Q: What is the target?

A: A YopX domain-containing protein from Paenibacillaceae, possibly just one domain of it.

Q: And the site?

A: A surface of helix, strand and loop residues, mixing aromatic and acidic side chains. All structures and binding effects here are computed predictions, not laboratory measurements.

Q: Here is the target: MKREIKFRAWDSETKEMSYDFLSKNWLKVSIESPYVEIMQYTGVHDDTDEQAELYDGDIAEVEYEGQKHICKVQYCGSGYMFVADSLPDGYLWFSEFIEFDRKYCWAEGTKKLGNIYEHPHLLEVESK

The starting binder is a nanobody, numbered sequentially along its chain: QVQLQESGGGLVQAGGSLRLSCAASGRTFHIVITGWFRQAPGKEREFVAAIGARAGRTKYVDSVKGRFTISRDNSKNTVYLEMNSLKPEDTAVYYCGAIDPSTYGITEPSEVNYWGQGTQVTVSS

Backbone model:
């Protein structure tokens, strides 16, 4: 069974996210551009009825020890992580949250809120 | 390289208890999830329980819920399976398995990166 491999691209000049740039054969140009950031689909959905797809660079609400944490989804060279200052040592491994059946793979107790490019304010601490 | 060494198996009467240990050595900081599997004669290896290294989330197969408890001691790089109210159908070779961050989910034997050698648990009626 083949793993679903797909990407999205953020263009910092146009301020647009594209989920279909591979179908337009733009991969090489996008990789070489200093204005384009490419993010991979993790292969995992969030834990909502919408079953939102989690990508590298997404922002998700993660339930941990009875509290909710606003985390960035981040690839480390060895795997994906949920990253937030409020977590022990700043991160939790993605794979500790994974549930699956024969059809779906999801991260239990998570809800996608946005991503770091379209919704950077979700990671900001309100100052007052 | 990670090595896993199980201990604590043996022969016990139905209704009895055993505590299995899985001691990890080598490059253990790469281990994300550690779990227990079991294999009865003539059957495929099946998932029993797992615990996460950082979040500590636990998962159990339905047939052992309420009877088995998985836990860990990070200071000793050891994961335990406390088995209570044992039944003859729990008789199997119990294997410790671990995955690194490159894989997801431990409930499938094919996802396990490192295996122990196994320990026999025999429950007499």
């Amino acid at each position: 069974m083949k793993r679903e491999i797909k990407f999205r691209a953020w263009d910092s000049e146009t301020k647009e996210m594209s989920y279909d740039f591979l179908s337009k054969n733009w991969l090489k140009v996008s990789i070489e551009s200093p204005y384009v950031e490419i993010m991979q689909y993790t292969g995992v959905h969030d834990d909502t009825d919408e079953q939102a797809e989690l990508y590298d660079g997404d922002i998700a609400e993660v339930e941990y020890e009875g509290q909710k944490h606003i985390c960035k989804v981040q690839y480390c060279g060895s795997g994906y992580m949920f990253v937030a200052d409020s977590l022990p040592d700043g991160y939790l491994w993605f794979s500790e949250f994974i549930e699956f059946d024969r059809k779906y793979c999801w991260a239990e107790g998570t809800k996608k809120l946005g991503n770091i490019y379209e919704h950077p304010h979700l990671l900001e601490v309100e100052s007052k | 390289q990670v090595q896993l060494q199980e201990s604590g198996g043996g022969l016990v009467q139905a209704g009895g208890s055993l505590r299995l240990s899985c001691a990890a050595s080598g490059r253990t900081f790469h281990i994300v999830i550690t779990g227990w599997f079991r294999q009865a004669p003539g059957k495929e290896r099946e998932f029993v329980a797992a615990i996460g290294a950082r979040a500590g989330r636990t998962k159990y197969v339905d047939s052992v819920k309420g009877r088995f408890t998985i836990s860990r001691d990070n200071s000793k790089n050891t994961v335990y399976l406390e088995m209570n109210s044992l039944k003859p159908e729990d008789t199997a070779v119990y294997y410790c398995g671990a995955i690194d961050p490159s894989t997801y989910g431990i409930t499938e034997p094919s996802e396990v990166n490192y295996w122990g050698q196994g320990t026999q648990v025999t429950v007499s009626s």

What happens to binding when the binder carries p.Ala53Val, in CDR2?

A: Binding probably deteriorates. Neither version has a reliable pose, so contacts cannot explain why. The starting design remains the incumbent, the best so far.

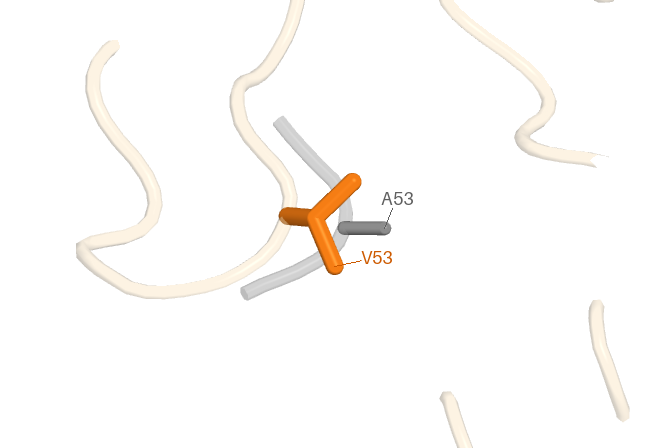
The p.Ala53Val edit, with no target residue near enough to draw; close-ups show old side chains gray, new ones orange and target residues blue. Only one of the repeated predictions is pictured each time, with dashes for its possible hydrogen bonds; the text follows the consensus of the predictions, so the two can differ.

Q: What's the verdict on p.Gly52Ala, p.Arg54Lys and p.Ala55Val together?

A: Favorable: stronger predicted binding, and all three carry forward. CDR2 now has a defined pose. Ala52 rests against target Glu96 and Phe100. Lys54 forms a salt bridge with target Asp89 and hydrogen-bonds to the backbone of Pro88 and Tyr91. Val55 nestles against target Tyr64, Glu96 and Phe97. Positive charge and small nonpolar groups plausibly suit this acidic, aromatic patch, but no single edit can be credited.

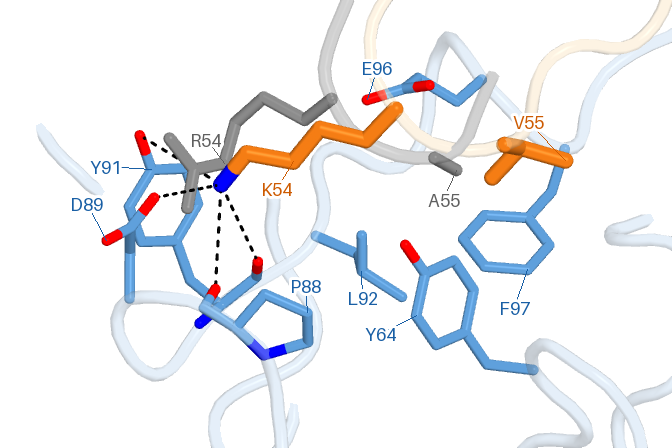
The p.Arg54Lys and p.Ala55Val edits beside target Tyr64, Asp89, Glu96 and Phe97.

Q: Does the variant with p.Thr58Leu, p.Pro101Met and p.Glu111Trp show enhanced affinity?

A: No, predicted affinity is greatly diminished, and the pose becomes uncertain. In the incumbent, Thr58 only grazes target Phe100, while in CDR3 Pro101 lies against target Ser78 and Trp93, and Glu111 pairs with target Arg102. Losing the ring or the charge could be responsible.

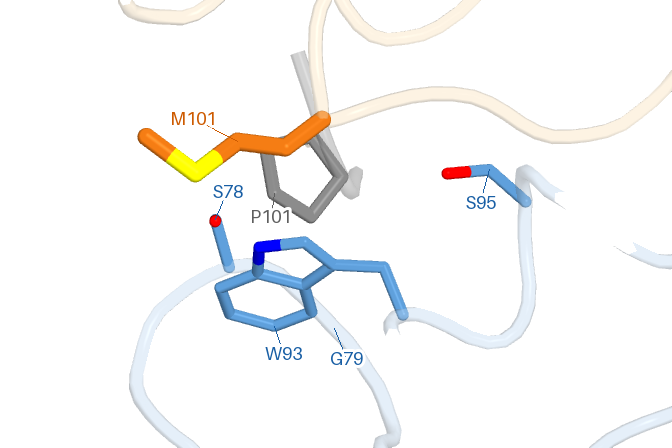
The p.Pro101Met edit near target Ser78, Trp93 and Ser95.

Q: Is combining p.Phe29Leu, p.Val55Gly and p.Asp100Glu neutral for binding?

A: No, it's predicted to be highly detrimental, leaving no dependable pose. Phe29, in CDR1, contacts target Tyr91 and Trp93 in the incumbent, and Asp100 brushes target Ser95. Glycine removes the side chain that Val55 sets against target Tyr64 and Phe97, a plausible but unisolated cause.

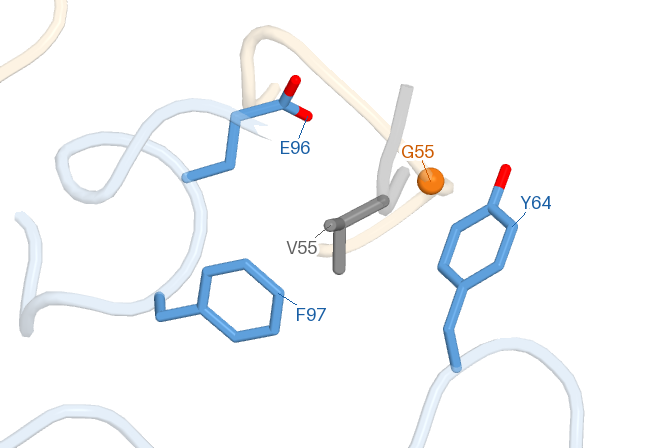
The p.Val55Gly edit, overlaid on the earlier pose, with target Tyr64, Glu96 and Phe97.

Q: Is p.Ala53Gly a gain-of-affinity substitution?

A: No, it sharply reduces predicted affinity, and no clear pose survives. Ala53 hydrogen-bonds to target Glu96 through its backbone. Glycine could do that too, so its flexibility may be unsettling the loop.

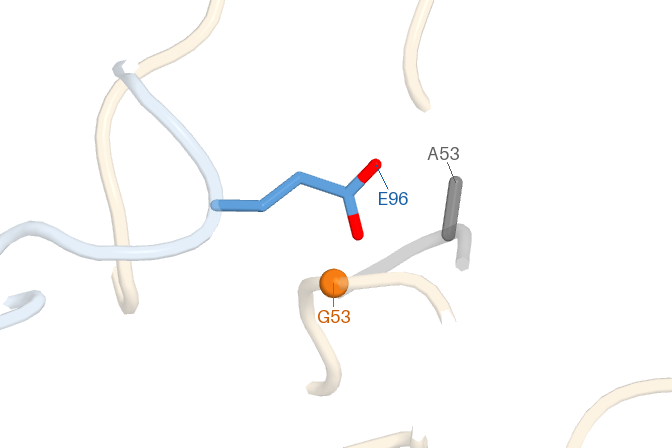
The p.Ala53Gly edit, overlaid on the earlier pose, with target Glu96.

Q: What happens with p.Ala52Met?

A: Binding probably stays level, so the incumbent stands. Methionine keeps alanine's contact with target Glu96 but loses Phe100. Binder Arg57 gains a salt bridge to target Glu99 while CDR1 loses contacts, changes that may cancel.

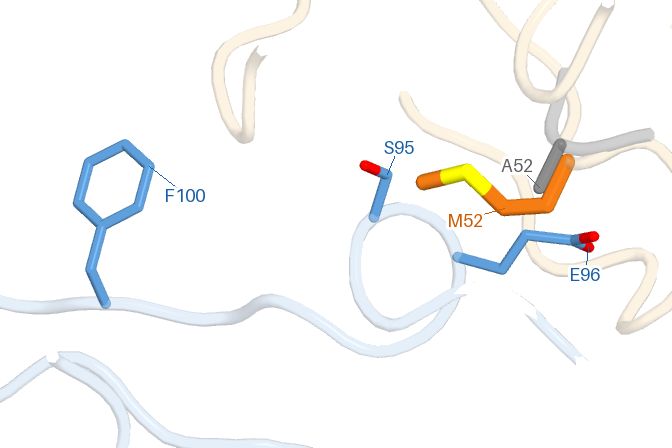
The p.Ala52Met edit near target Ser95, Glu96 and Phe100.

Q: What's the verdict on p.Ile106Tyr, in CDR3?

A: Favorable: stronger predicted binding, making a new incumbent. Both residues lean on target Phe100, though tyrosine gives up a backbone hydrogen bond to it. Binder Tyr104 gains contacts with target Thr42 and Cys105, while CDR1 loses some. Pairing two aromatic rings may help.

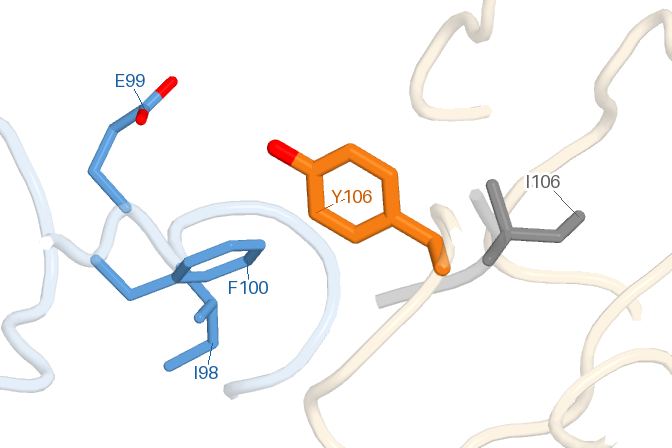
The p.Ile106Tyr edit beside target Ile98, Glu99 and Phe100.

Q: Does p.Ala52Asp enhance affinity?

A: No, predicted affinity is much diminished, with no trustworthy pose. Ala52 sits against target Glu96, so aspartate would bring like charges together. Since the larger methionine is tolerated, charge seems a likelier cause than size.

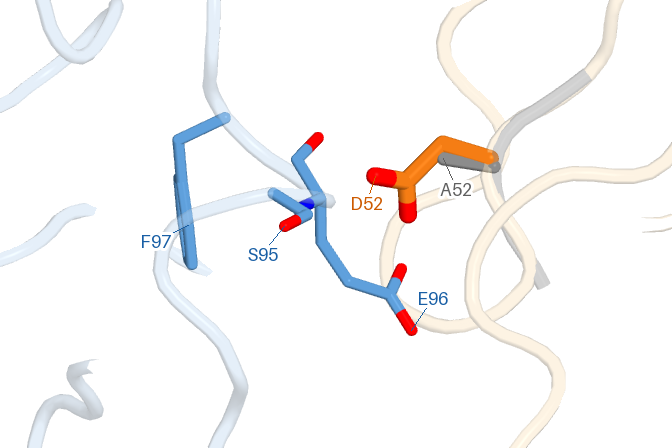
The p.Ala52Asp edit, overlaid on the earlier pose, with target Ser95, Glu96 and Phe97.

Q: Is p.Tyr106Val neutral?

A: No, it's predicted to be detrimental. Valine still touches target Phe100 and restores isoleucine's backbone bond, but binder Lys59 loses its salt bridge to target Glu99. With both branched aliphatic residues trailing tyrosine, the broad ring appears to matter more than that backbone bond.

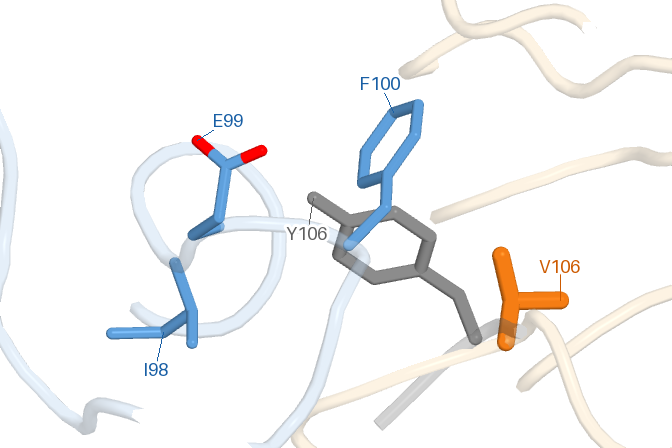
The p.Tyr106Val edit beside target Ile98, Glu99 and Phe100.

Q: Is p.Gly105Tyr a gain-of-affinity substitution?

A: Yes, predicted affinity improves, and the edit is kept. Glycine makes no lasting contact, whereas tyrosine reaches target Met1, Phe100 and Cys105, probably covering nonpolar surface that had gone unused.

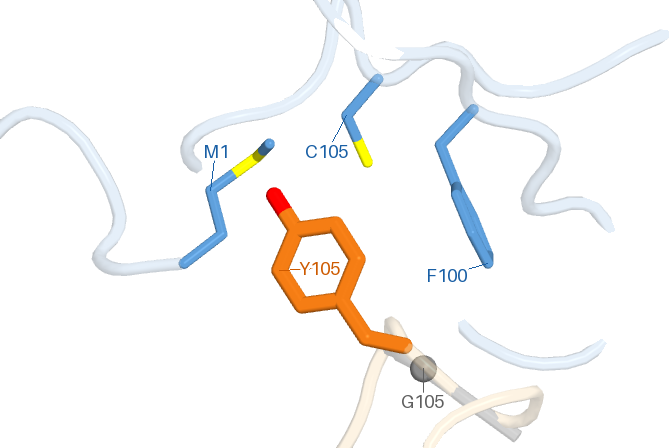
The p.Gly105Tyr edit with target Met1, Phe100 and Cys105.

Q: What happens with p.Arg57Ala and p.Ser102Gly?

A: Binding probably stays level, and neither is adopted. Alanine gives up Arg57's salt bridges to target Glu99 and Glu108 and its hydrogen bonds to the backbone of Glu96, Phe97 and Ile98. Gly102 keeps the backbone bond to target Ser78 but loses one to Arg3. The contacts don't explain why such losses cost so little.

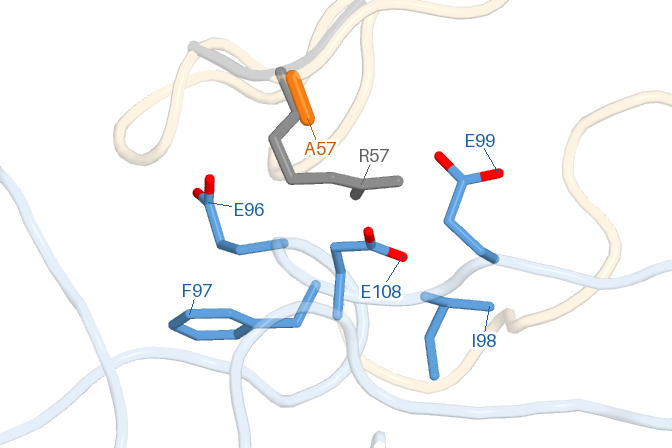
The p.Arg57Ala edit near target Glu96, Phe97, Ile98, Glu99 and Glu108.

Q: What's the verdict on p.Pro101Thr?

A: Very unfavorable: much weaker predicted binding. Proline fits against target Ser78 and Trp93, with a backbone hydrogen bond to Ser95, while threonine merely skims Ser95. Proline's rigid ring probably both fills this spot and shapes CDR3, consistent with the earlier loss involving methionine.

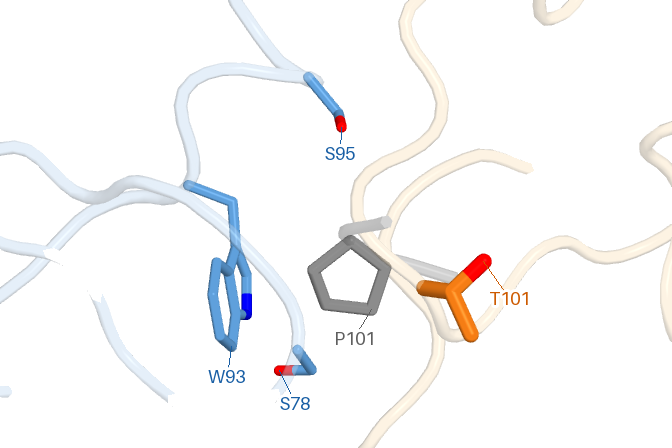
The p.Pro101Thr edit with target Ser78, Trp93 and Ser95.

Q: Do p.Arg57His and p.Tyr104Leu together enhance affinity?

A: No, predicted affinity is diminished. Histidine hydrogen-bonds to target Glu108 but lacks arginine's salt bridges and bonds to the target backbone. Leucine retains Tyr104's contacts with target Arg3, Val44, Ile98 and Cys105 but loses the hydrogen bond to Thr42's backbone. This trial cannot separate the two effects.

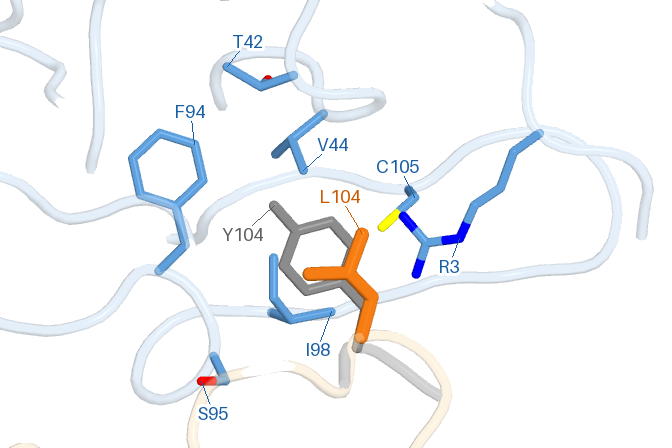
The p.Tyr104Leu edit among target Arg3, Thr42, Val44, Ile98 and Cys105.

Q: Is the CDR1 pair p.Phe29Ser and p.Ile33Lys neutral?

A: No, it's predicted to be beneficial, and both join the incumbent. Position 29 now has no stable target contact as either residue. Ile33 hardly reaches target Ser95, but lysine hydrogen-bonds to the backbone of Ser95 and Ile98 and lies against Glu96. Its amine suits backbone carbonyls and may outweigh salt bridges lost by binder Arg57 and Lys59, though neither edit is tested alone.

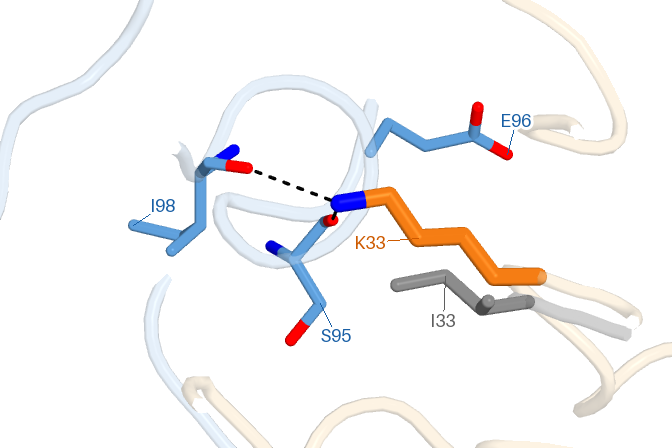
The p.Ile33Lys edit with target Ser95, Glu96 and Ile98.

Q: Is p.Tyr104Leu alone a gain-of-affinity substitution?

A: No, it reduces predicted affinity. Leucine preserves contact with target Val44, Ile98 and Cys105, but has no hydroxyl to bond to Thr42's backbone, and binder Tyr106 loses its packing against target Glu99. That suggests nonpolar bulk cannot fully replace tyrosine here.

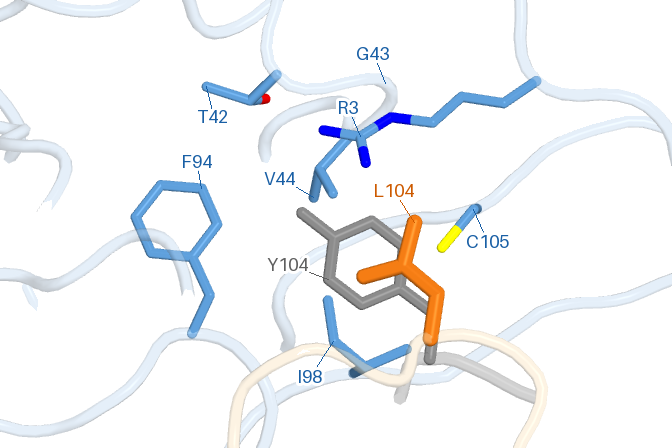
The p.Tyr104Leu edit with target Thr42, Val44, Ile98 and Cys105.

Q: Which design is best overall?

A: The one carrying p.Phe29Ser, p.Ile33Lys, p.Gly52Ala, p.Arg54Lys, p.Ala55Val, p.Gly105Tyr and p.Ile106Tyr. It has a confidently modelled interface and is predicted to bind far better than the start: QVQLQESGGGLVQAGGSLRLSCAASGRTSHIVKTGWFRQAPGKEREFVAAIAAKVGRTKYVDSVKGRFTISRDNSKNTVYLEMNSLKPEDTAVYYCGAIDPSTYYYTEPSEVNYWGQGTQVTVSS

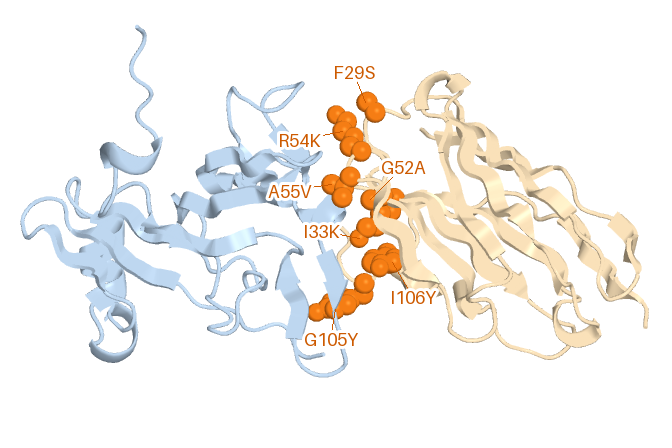
The final complex, with the target pale blue, the binder pale orange and side chains that differ from the start as orange spheres.

Q: What does this target want from a binder?

A: The predictions favor a CDR3 with proline at 101 against target Trp93, followed by three tyrosines: 104 bonding to Thr42's backbone, and 105 and 106 against Phe100. Around the target's Ser95 to Phe97 stretch, they favor Lys33 bonding to backbone carbonyls, Lys54 reaching Asp89, and Val55 against Tyr64 and Phe97, although those three arrive only in combined edits. Binder position 52 accepts alanine or methionine, and Arg57 appears more dispensable than its contacts suggest.

They disfavor negative charge at binder position 52, glycine or valine at 53, replacing Pro101, and aliphatic side chains in place of Tyr104 or Tyr106.